The starting design was a 120-residue nanobody that sat with its CDR2 and CDR3 loops against a largely helical, glutamate-rich face of a bacterial addiction module protein.

Target sequence: MARHSTLLSRAEELLTHDPFTLADAKALEELEELASGEEGLLIAEIWESAQGIADDEARLYMSGLR

Starting nanobody: QVQLVESGGGLVQAGGSLRLSCAASGFTLSDYGMAWYRQAPGKQRELVAAISRSGLTNYADFVKGRFTISRGNAKNTVYLQMNSLSVEDTAVYYCATLQGRRRRDREQYWGQGTQVTVSS

Modelled complex:
């Protein structure tokens, strides 16, 4: 059973937002920046998923990053 | 011209406290996530604590609530308050900017380190 870290759990919570806003995208970016190892890789997957539910502002912001 | 300079290290008895400072010059600290790392002789450098631009924090498991990272953006400085120190905390402590995965083209800056020695 995997344990949720504070960073990963917070990133998962952001993904529940509908719509996923610009503020959410910026928060997610910072969570990924703080994380390392496996946790960082899992948050990177959440970033990819969030693009599918992001509003227009969030999607534009996210598309300007790597 | 860009520098990070650590200070506040030294010799302290076990159970004691130290406050490390990391002053930035040549760039605006508030534009970066920041972190403290440490390296003891013969060991790999390891993350101690990190703080995001907006103040979110992450700590290594071994910190166990003993250390607090904070930032004073008006003073262009990041801090590490270290309490309940033990011999295992003896190391050179470095501050550095975080190199985010999404912004790989940013340069990462490192300080030269400050020695912390904890005696029993």
């Amino acid at each position: 059973m995997a344990r949720h870290s504070t960073l990963l759990s917070r990133a998962e919570e952001l993904l529940t937002h509908d719509p996923f806003t610009l503020a959410d995208a910026k928060a997610l970016e910072e969570l990924e920046e703080l994380a390392s190892g496996e946790e960082g890789l899992l948050i990177a997957e959440i970033w990819e998923s969030a693009q599918g539910i992001a509003d227009d502002e969030a999607r534009l912001y996210m598309s300007g990053l790597r | 011209q860009v520098q990070l300079v650590e200070s506040g290290g030294g010799l302290v008895q076990a159970g004691g406290s130290l406050r490390l400072s990391c002053a930035a010059s040549g760039f605006t600290l508030s534009d970066y996530g920041m972190a403290w790392y440490r390296q003891a002789p013969g060991k790999q450098r390891e993350l101690v604590a990190a703080i995001s631009r907006s103040g979110l924090t992450n700590y290594a498991d071994f910190v166990k609530g003993r250390f607090t990272i904070s930032r004073g953006n008006a003073k262009n400085t990041v801090y590490l308050q270290m309490n309940s120190l033990s011999v295992e905390d003896t190391a050179v402590y470095y501050c550095a900017t975080l190199q985010g995965r999404r912004r790989r083209d940013r340069e990462q800056y490192w300080g030269q380190g400050t020695q912390v020695t904890v005696s029993s």

Numbering runs sequentially along each chain, without an antibody scheme. In CDR2, S52 and S54 hydrogen-bonded to target E30, R53 paired with target E29 and E30, and L56 and N58 met a patch of target leucines. In CDR3, L98 rested on target E33 and L34, while a run of arginines faced the target's glutamates and its C-terminal end. Every structure here, like every gain, loss or tie, was estimated by computation rather than measured.

## Mutant 1: L56M

The first substitution, L56M, replaced a CDR2 leucine that lay against target L31 and L34. The mutant came out ahead of the start in the prediction and became the baseline. Methionine kept target L31 and traded L34 for R10 and E30, so its longer, flexible chain probably reached further across the surface.

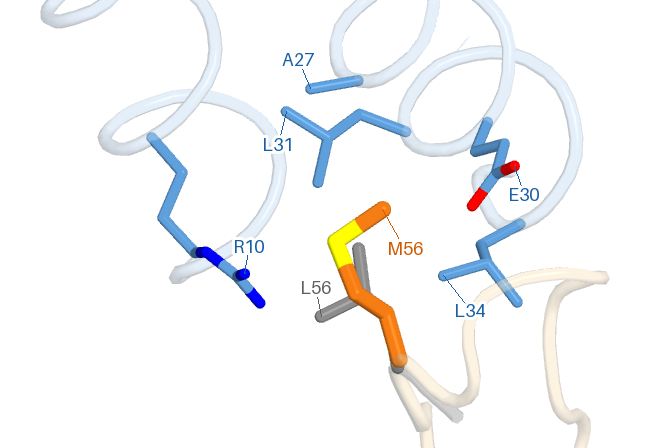
L56M near target R10, A27, E30, L31 and L34, with the old side chain gray, the new one orange and target residues blue. Each close-up shows one of several predicted models, with close polar atoms joined by dashes; the discussion ignores those that don't recur across predictions.

## Mutant 2: S52P and R101S

S52P replaced a CDR2 serine hydrogen-bonded to target E30, and R101S a CDR3 arginine paired with target E32. By the model, this mutant was far less likely to bind, and it had no reliable placement. Proline lacks serine's hydroxyl and may have distorted the loop, but the two substitutions could not be judged separately.

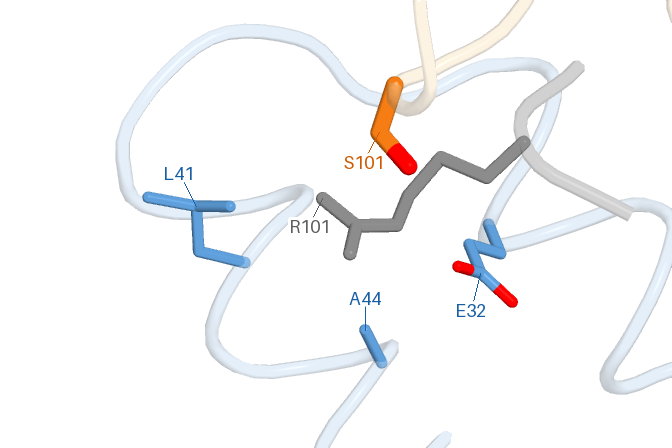
R101S, overlaid on the baseline's pose, with target E32, L41 and A44.

## Mutant 3: M56L and R104P

M56L restored leucine where methionine had touched target R10, E30 and L31, while R104P replaced a CDR3 arginine beside target R66. The prediction was about level, and the baseline stayed. Leucine only grazed the target, binder N58 lost its hydrogen bond to target L34, and proline touched R66 without a like charge. A cost and a benefit may have cancelled.

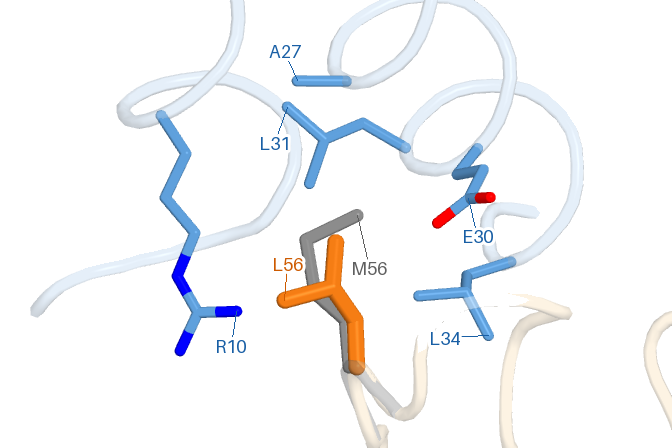
M56L among target R10, A27, E30, L31 and L34.

## Mutant 4: G100A

G100A added a methyl group to a CDR3 glycine that just brushed target E33. The predicted chance of binding hardly moved, and glycine was retained. Alanine's contact was equally faint, and a new salt bridge from binder R53 to target E33 brought no evident benefit.

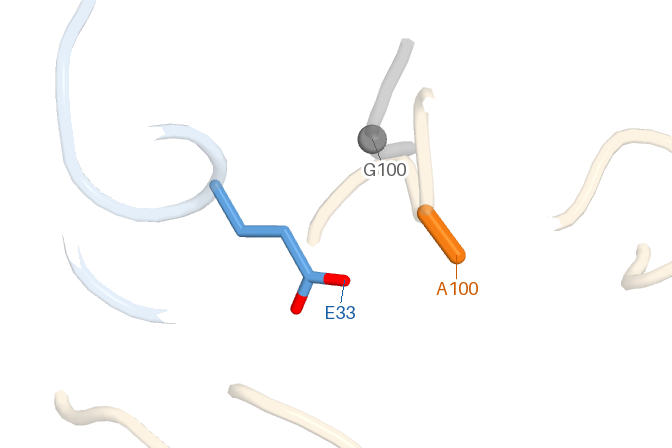
G100A beside target E33.

## Mutant 5: S52E and R53L

In CDR2, S52E replaced the serine bonded to target E30, and R53L the arginine paired with target E29 and E30. The mutant fell far behind in the prediction, with no dependable binding pose. Adding a negative charge while removing a positive one plausibly made the loop repel this acidic patch, though each substitution's share was unknown.

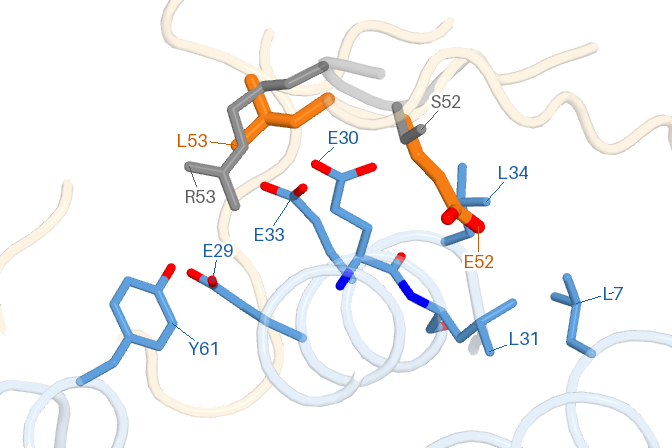
S52E and R53L, overlaid on the baseline's pose, with target L7, E29, E30, L31, E33, L34 and Y61.

## Mutant 6: G33R

G33R put arginine in CDR1, where the binder's glycine had lightly touched target E33. Binding became much less likely, by the model, which could not place the nanobody with confidence. A positive charge might seem suited to an acidic surface, but there was probably no room for so large a side chain.

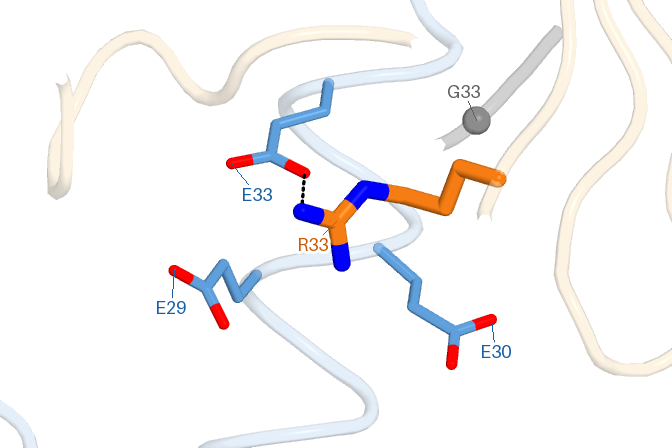
G33R with target E29, E30 and E33.

## Mutant 7: R101E

R101E reversed the charge of a CDR3 residue that had a salt bridge to target E32 and a backbone hydrogen bond to target R66. In the prediction, it finished far behind the baseline. Glutamate touched target L41 and bonded to E32 through its backbone, but binder R102 lost its salt bridges to target E32 and E48. An acid among acids may have displaced the loop and its neighboring arginine.

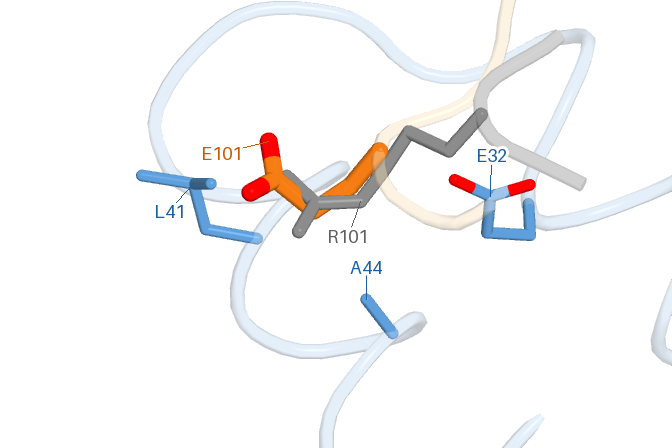
R101E near target E32, L41 and A44.

## Mutant 8: M56K and N58F

M56K replaced the methionine lying on target R10, E30 and L31, and N58F an asparagine that touched target L7 and bonded to the backbone of L34. The model made this pair far less likely to bind and gave no trustworthy pose. Lysine may have repelled target R10, and phenylalanine's side chain cannot make that hydrogen bond. Either could have been responsible.

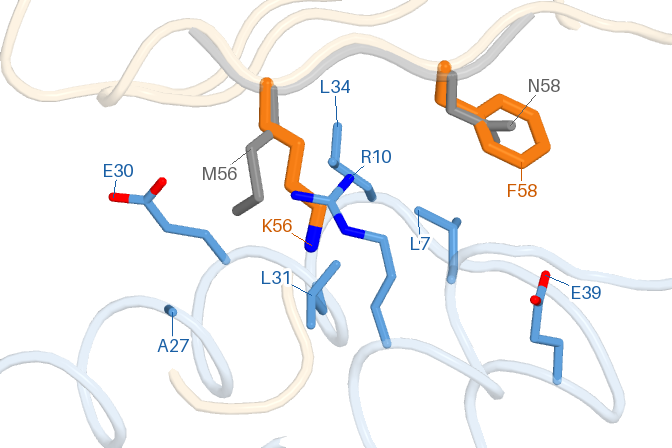
M56K and N58F, overlaid on the baseline's pose, with target L7, R10, A27, E30, L31, L34 and E39.

## Mutant 9: R103F

R103F exchanged a CDR3 arginine that paired with target E29, hydrogen-bonded to Y61 and leaned on L65. The mutant came out behind in the prediction. Phenylalanine found no lasting target contact, and binder R102 lost its bridge to target E32. The ring apparently could not stand in for arginine's charged, hydrogen-bonding tip.

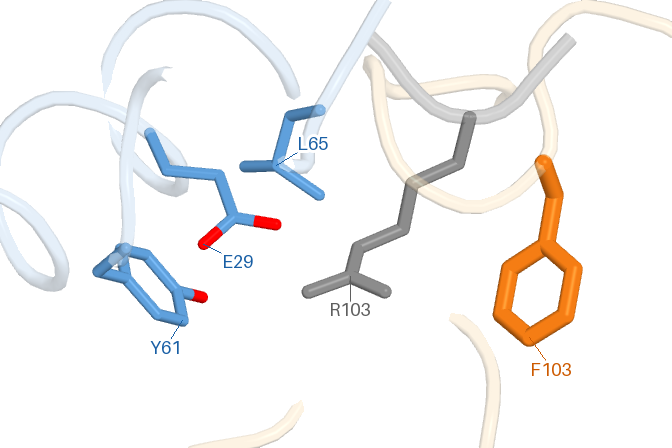
R103F with target E29, Y61 and L65.

## Mutant 10: R101M

R101M placed an uncharged chain where arginine had paired with target E32. This left the nanobody less likely to bind, by the model. Methionine lay against target E32, A44 and W47, yet binder R102 lost both salt bridges, as it had with R101E. The damage next door probably outweighed the added packing.

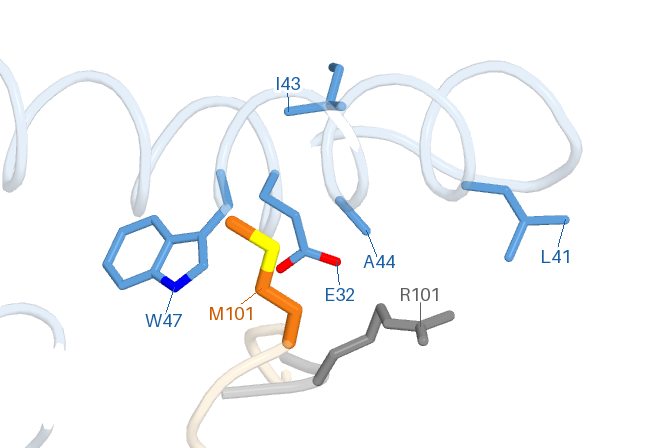
R101M among target E32, L41, I43, A44 and W47.

## Mutant 11: R104P

R104P, now alone, replaced the arginine that sat against target R66. It came out ahead in the prediction and joined L56M in the baseline. Proline kept that contact, presumably easing repulsion between two positive charges and perhaps stiffening CDR3. This supported the reading that M56L had masked a gain in mutant 3.

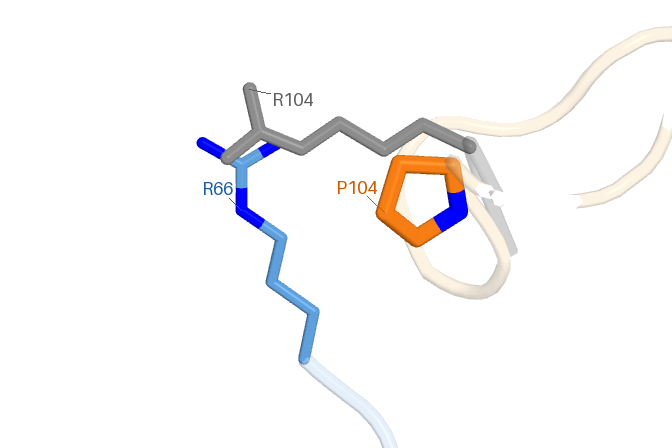
R104P beside target R66.

## Mutant 12: R101P

R101P removed an arginine that, in the new baseline, touched target A44 and paired with E32. The model put the two designs roughly even, so the baseline was unchanged. Proline still touched target E32, binder R53 gained a bridge to target E33, and binder R102 kept its bridges. Leaving R102 undisturbed seemed to matter more than having a charge at position 101.

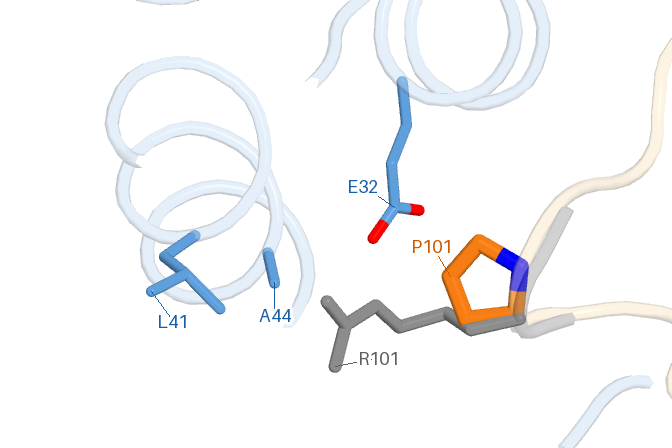
R101P near target E32, L41 and A44.

## Mutant 13: L98I and R102Q

L98I altered the CDR3 leucine on target E33 and L34, and R102Q the arginine that bridged target E32 and E48 and contacted W47, L65 and R66. The prediction placed the mutant far behind. Isoleucine kept only target E33, while glutamine hydrogen-bonded to target E32 and W47. Losing two salt bridges was a plausible cause, although L98I may also have contributed.

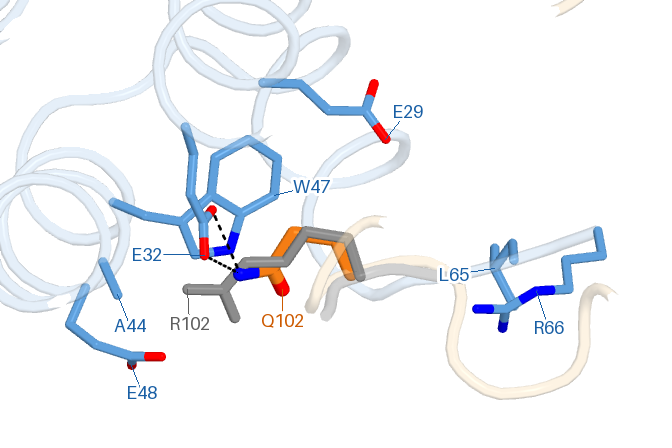
R102Q with target E29, E32, A44, W47, E48, L65 and R66.

## Mutant 14: G100A and R101P

G100A and R101P were combined, replacing the glycine that skimmed target E33 and the arginine paired with target E32. Together they made binding more likely, by the model, and both entered the baseline. Alanine and proline now both pressed against target E33, binder R53 bridged to it, and binder R102 reached target E29. Each substitution had been neutral alone, so proline may have shaped the loop to bring alanine's methyl group into contact.

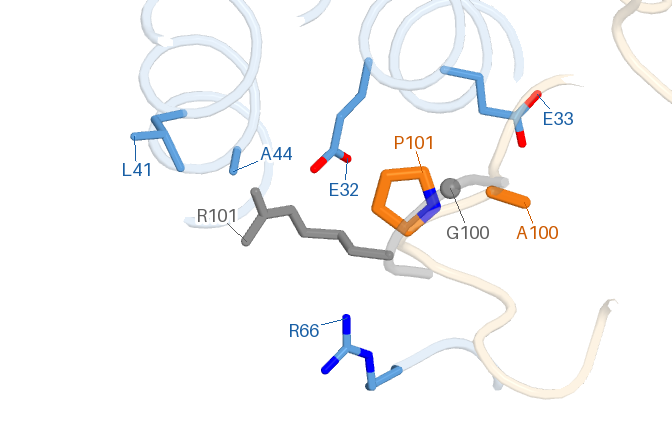
G100A and R101P with target E32, E33, L41, A44 and R66.

## Mutant 15: L98Y and R103V

L98Y enlarged the residue resting on target E33 and L34, while R103V shortened the one reaching target E29, Y61 and L65. This mutant dropped far behind in the prediction, and its pose was uncertain. Tyrosine may have crowded the helix, and valine cannot form arginine's polar bonds, but neither was tested alone.

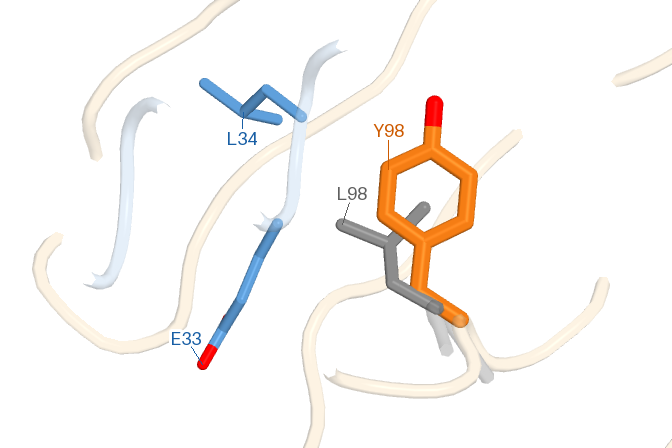
L98Y beside target E33 and L34.

## Mutant 16: S52H

S52H changed only the serine that bonded to target E30 and touched L34. By the model, the mutant was much less likely to bind. Histidine hydrogen-bonded to target E33 instead, and binder M56 lost contact with target R10 and E30. The larger ring probably pushed CDR2 out of its close fit.

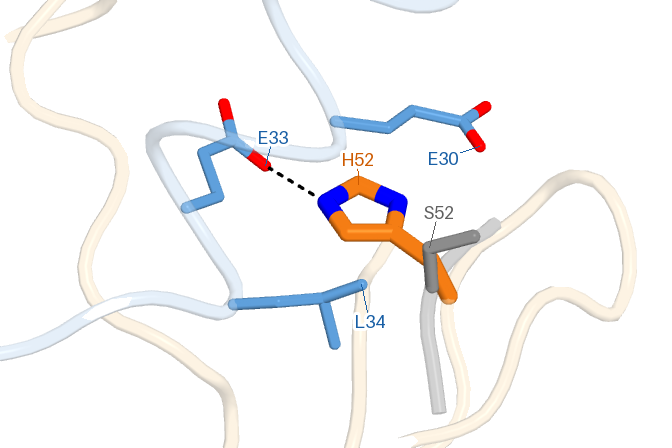
S52H with target E30, E33 and L34.

## Mutant 17: A50W

A50W introduced tryptophan at a CDR2 alanine in faint contact with target L34. It ended far behind in the prediction, with no convincing placement on the target. As at binder G33, a light contact probably did not mean there was spare room.

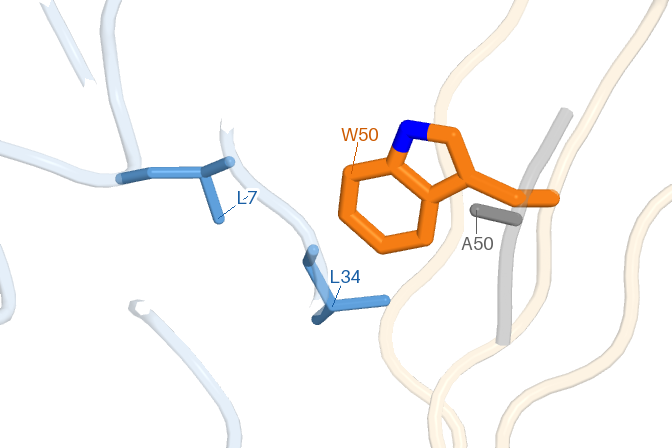
A50W near target L7 and L34.

## Mutant 18: R103G

R103G removed the side chain that engaged target E29, Y61 and L65. The model judged binding far less likely. Glycine made no stable contact, and in CDR2, N58 lost its hold on target L34. Taken with R103F, this suggested that the arginine helped seat the wider interface.

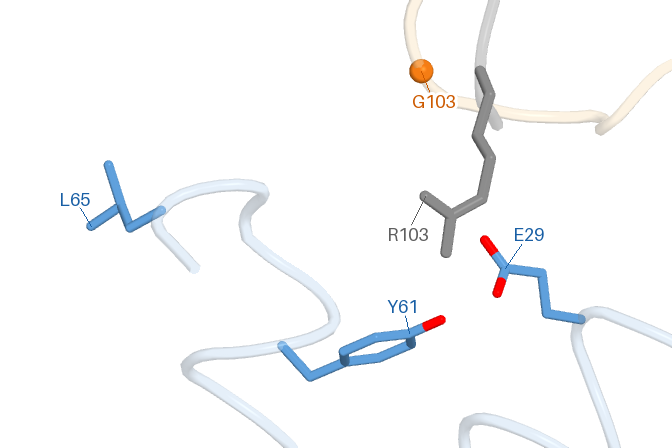
R103G with target E29, Y61 and L65.

## Mutant 19: M56L and P101R

M56L and P101R restored two starting residues, where methionine had touched target R10, A27, E30 and L31, and proline target E32 and E33. The pair came out behind the baseline in the prediction. Leucine reached only target L31, and although arginine regained its bridge to target E32, binder A100 came away from target E33. Both reversals may have cost packing, in line with mutants 1 and 14.

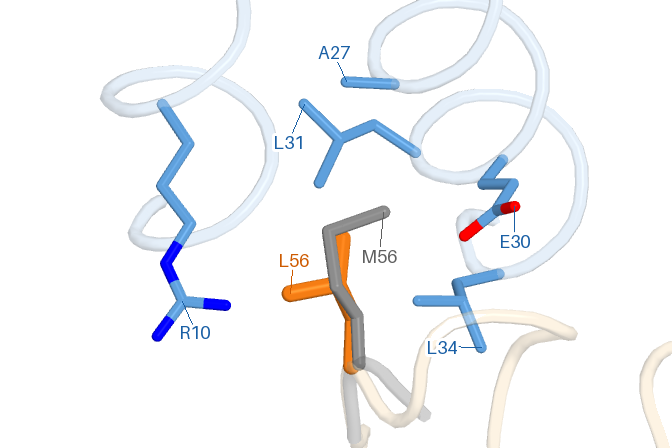
M56L with target R10, A27, E30, L31 and L34.

## What the predictions favor

The best design of the series was mutant 14, carrying L56M, G100A, R101P and R104P. By the model, it was far more likely to bind than the start, and its interface was predicted with confidence.

Final nanobody: QVQLVESGGGLVQAGGSLRLSCAASGFTLSDYGMAWYRQAPGKQRELVAAISRSGMTNYADFVKGRFTISRGNAKNTVYLQMNSLSVEDTAVYYCATLQAPRRPDREQYWGQGTQVTVSS

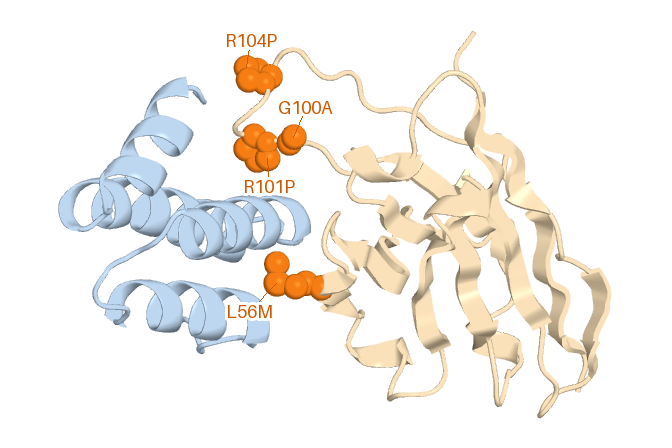
The whole final complex, with the target pale blue, the binder pale orange and side chains that differ from the start as orange spheres.

Against this target, the predictions favor arginines at binder positions 53, 102 and 103, which together met target E29, E32, E33 and E48. The evidence was most direct for R103, the only one of them changed alone. In CDR2, they favor a small hydrogen-bonding serine at 52 and methionine over leucine at 56. Binder S54, N58 and L98 supplied further contacts, though their individual importance was not isolated.

Around the CDR3 arginines, the predictions favor compact, uncharged residues: alanine at 100 together with proline at 101, and proline at 104 opposite target R66. They disfavor bulky side chains at binder positions 33, 50 and 52, added negative charge near the target's glutamates, and substitutions that gain local contacts at the expense of binder R102's salt bridges.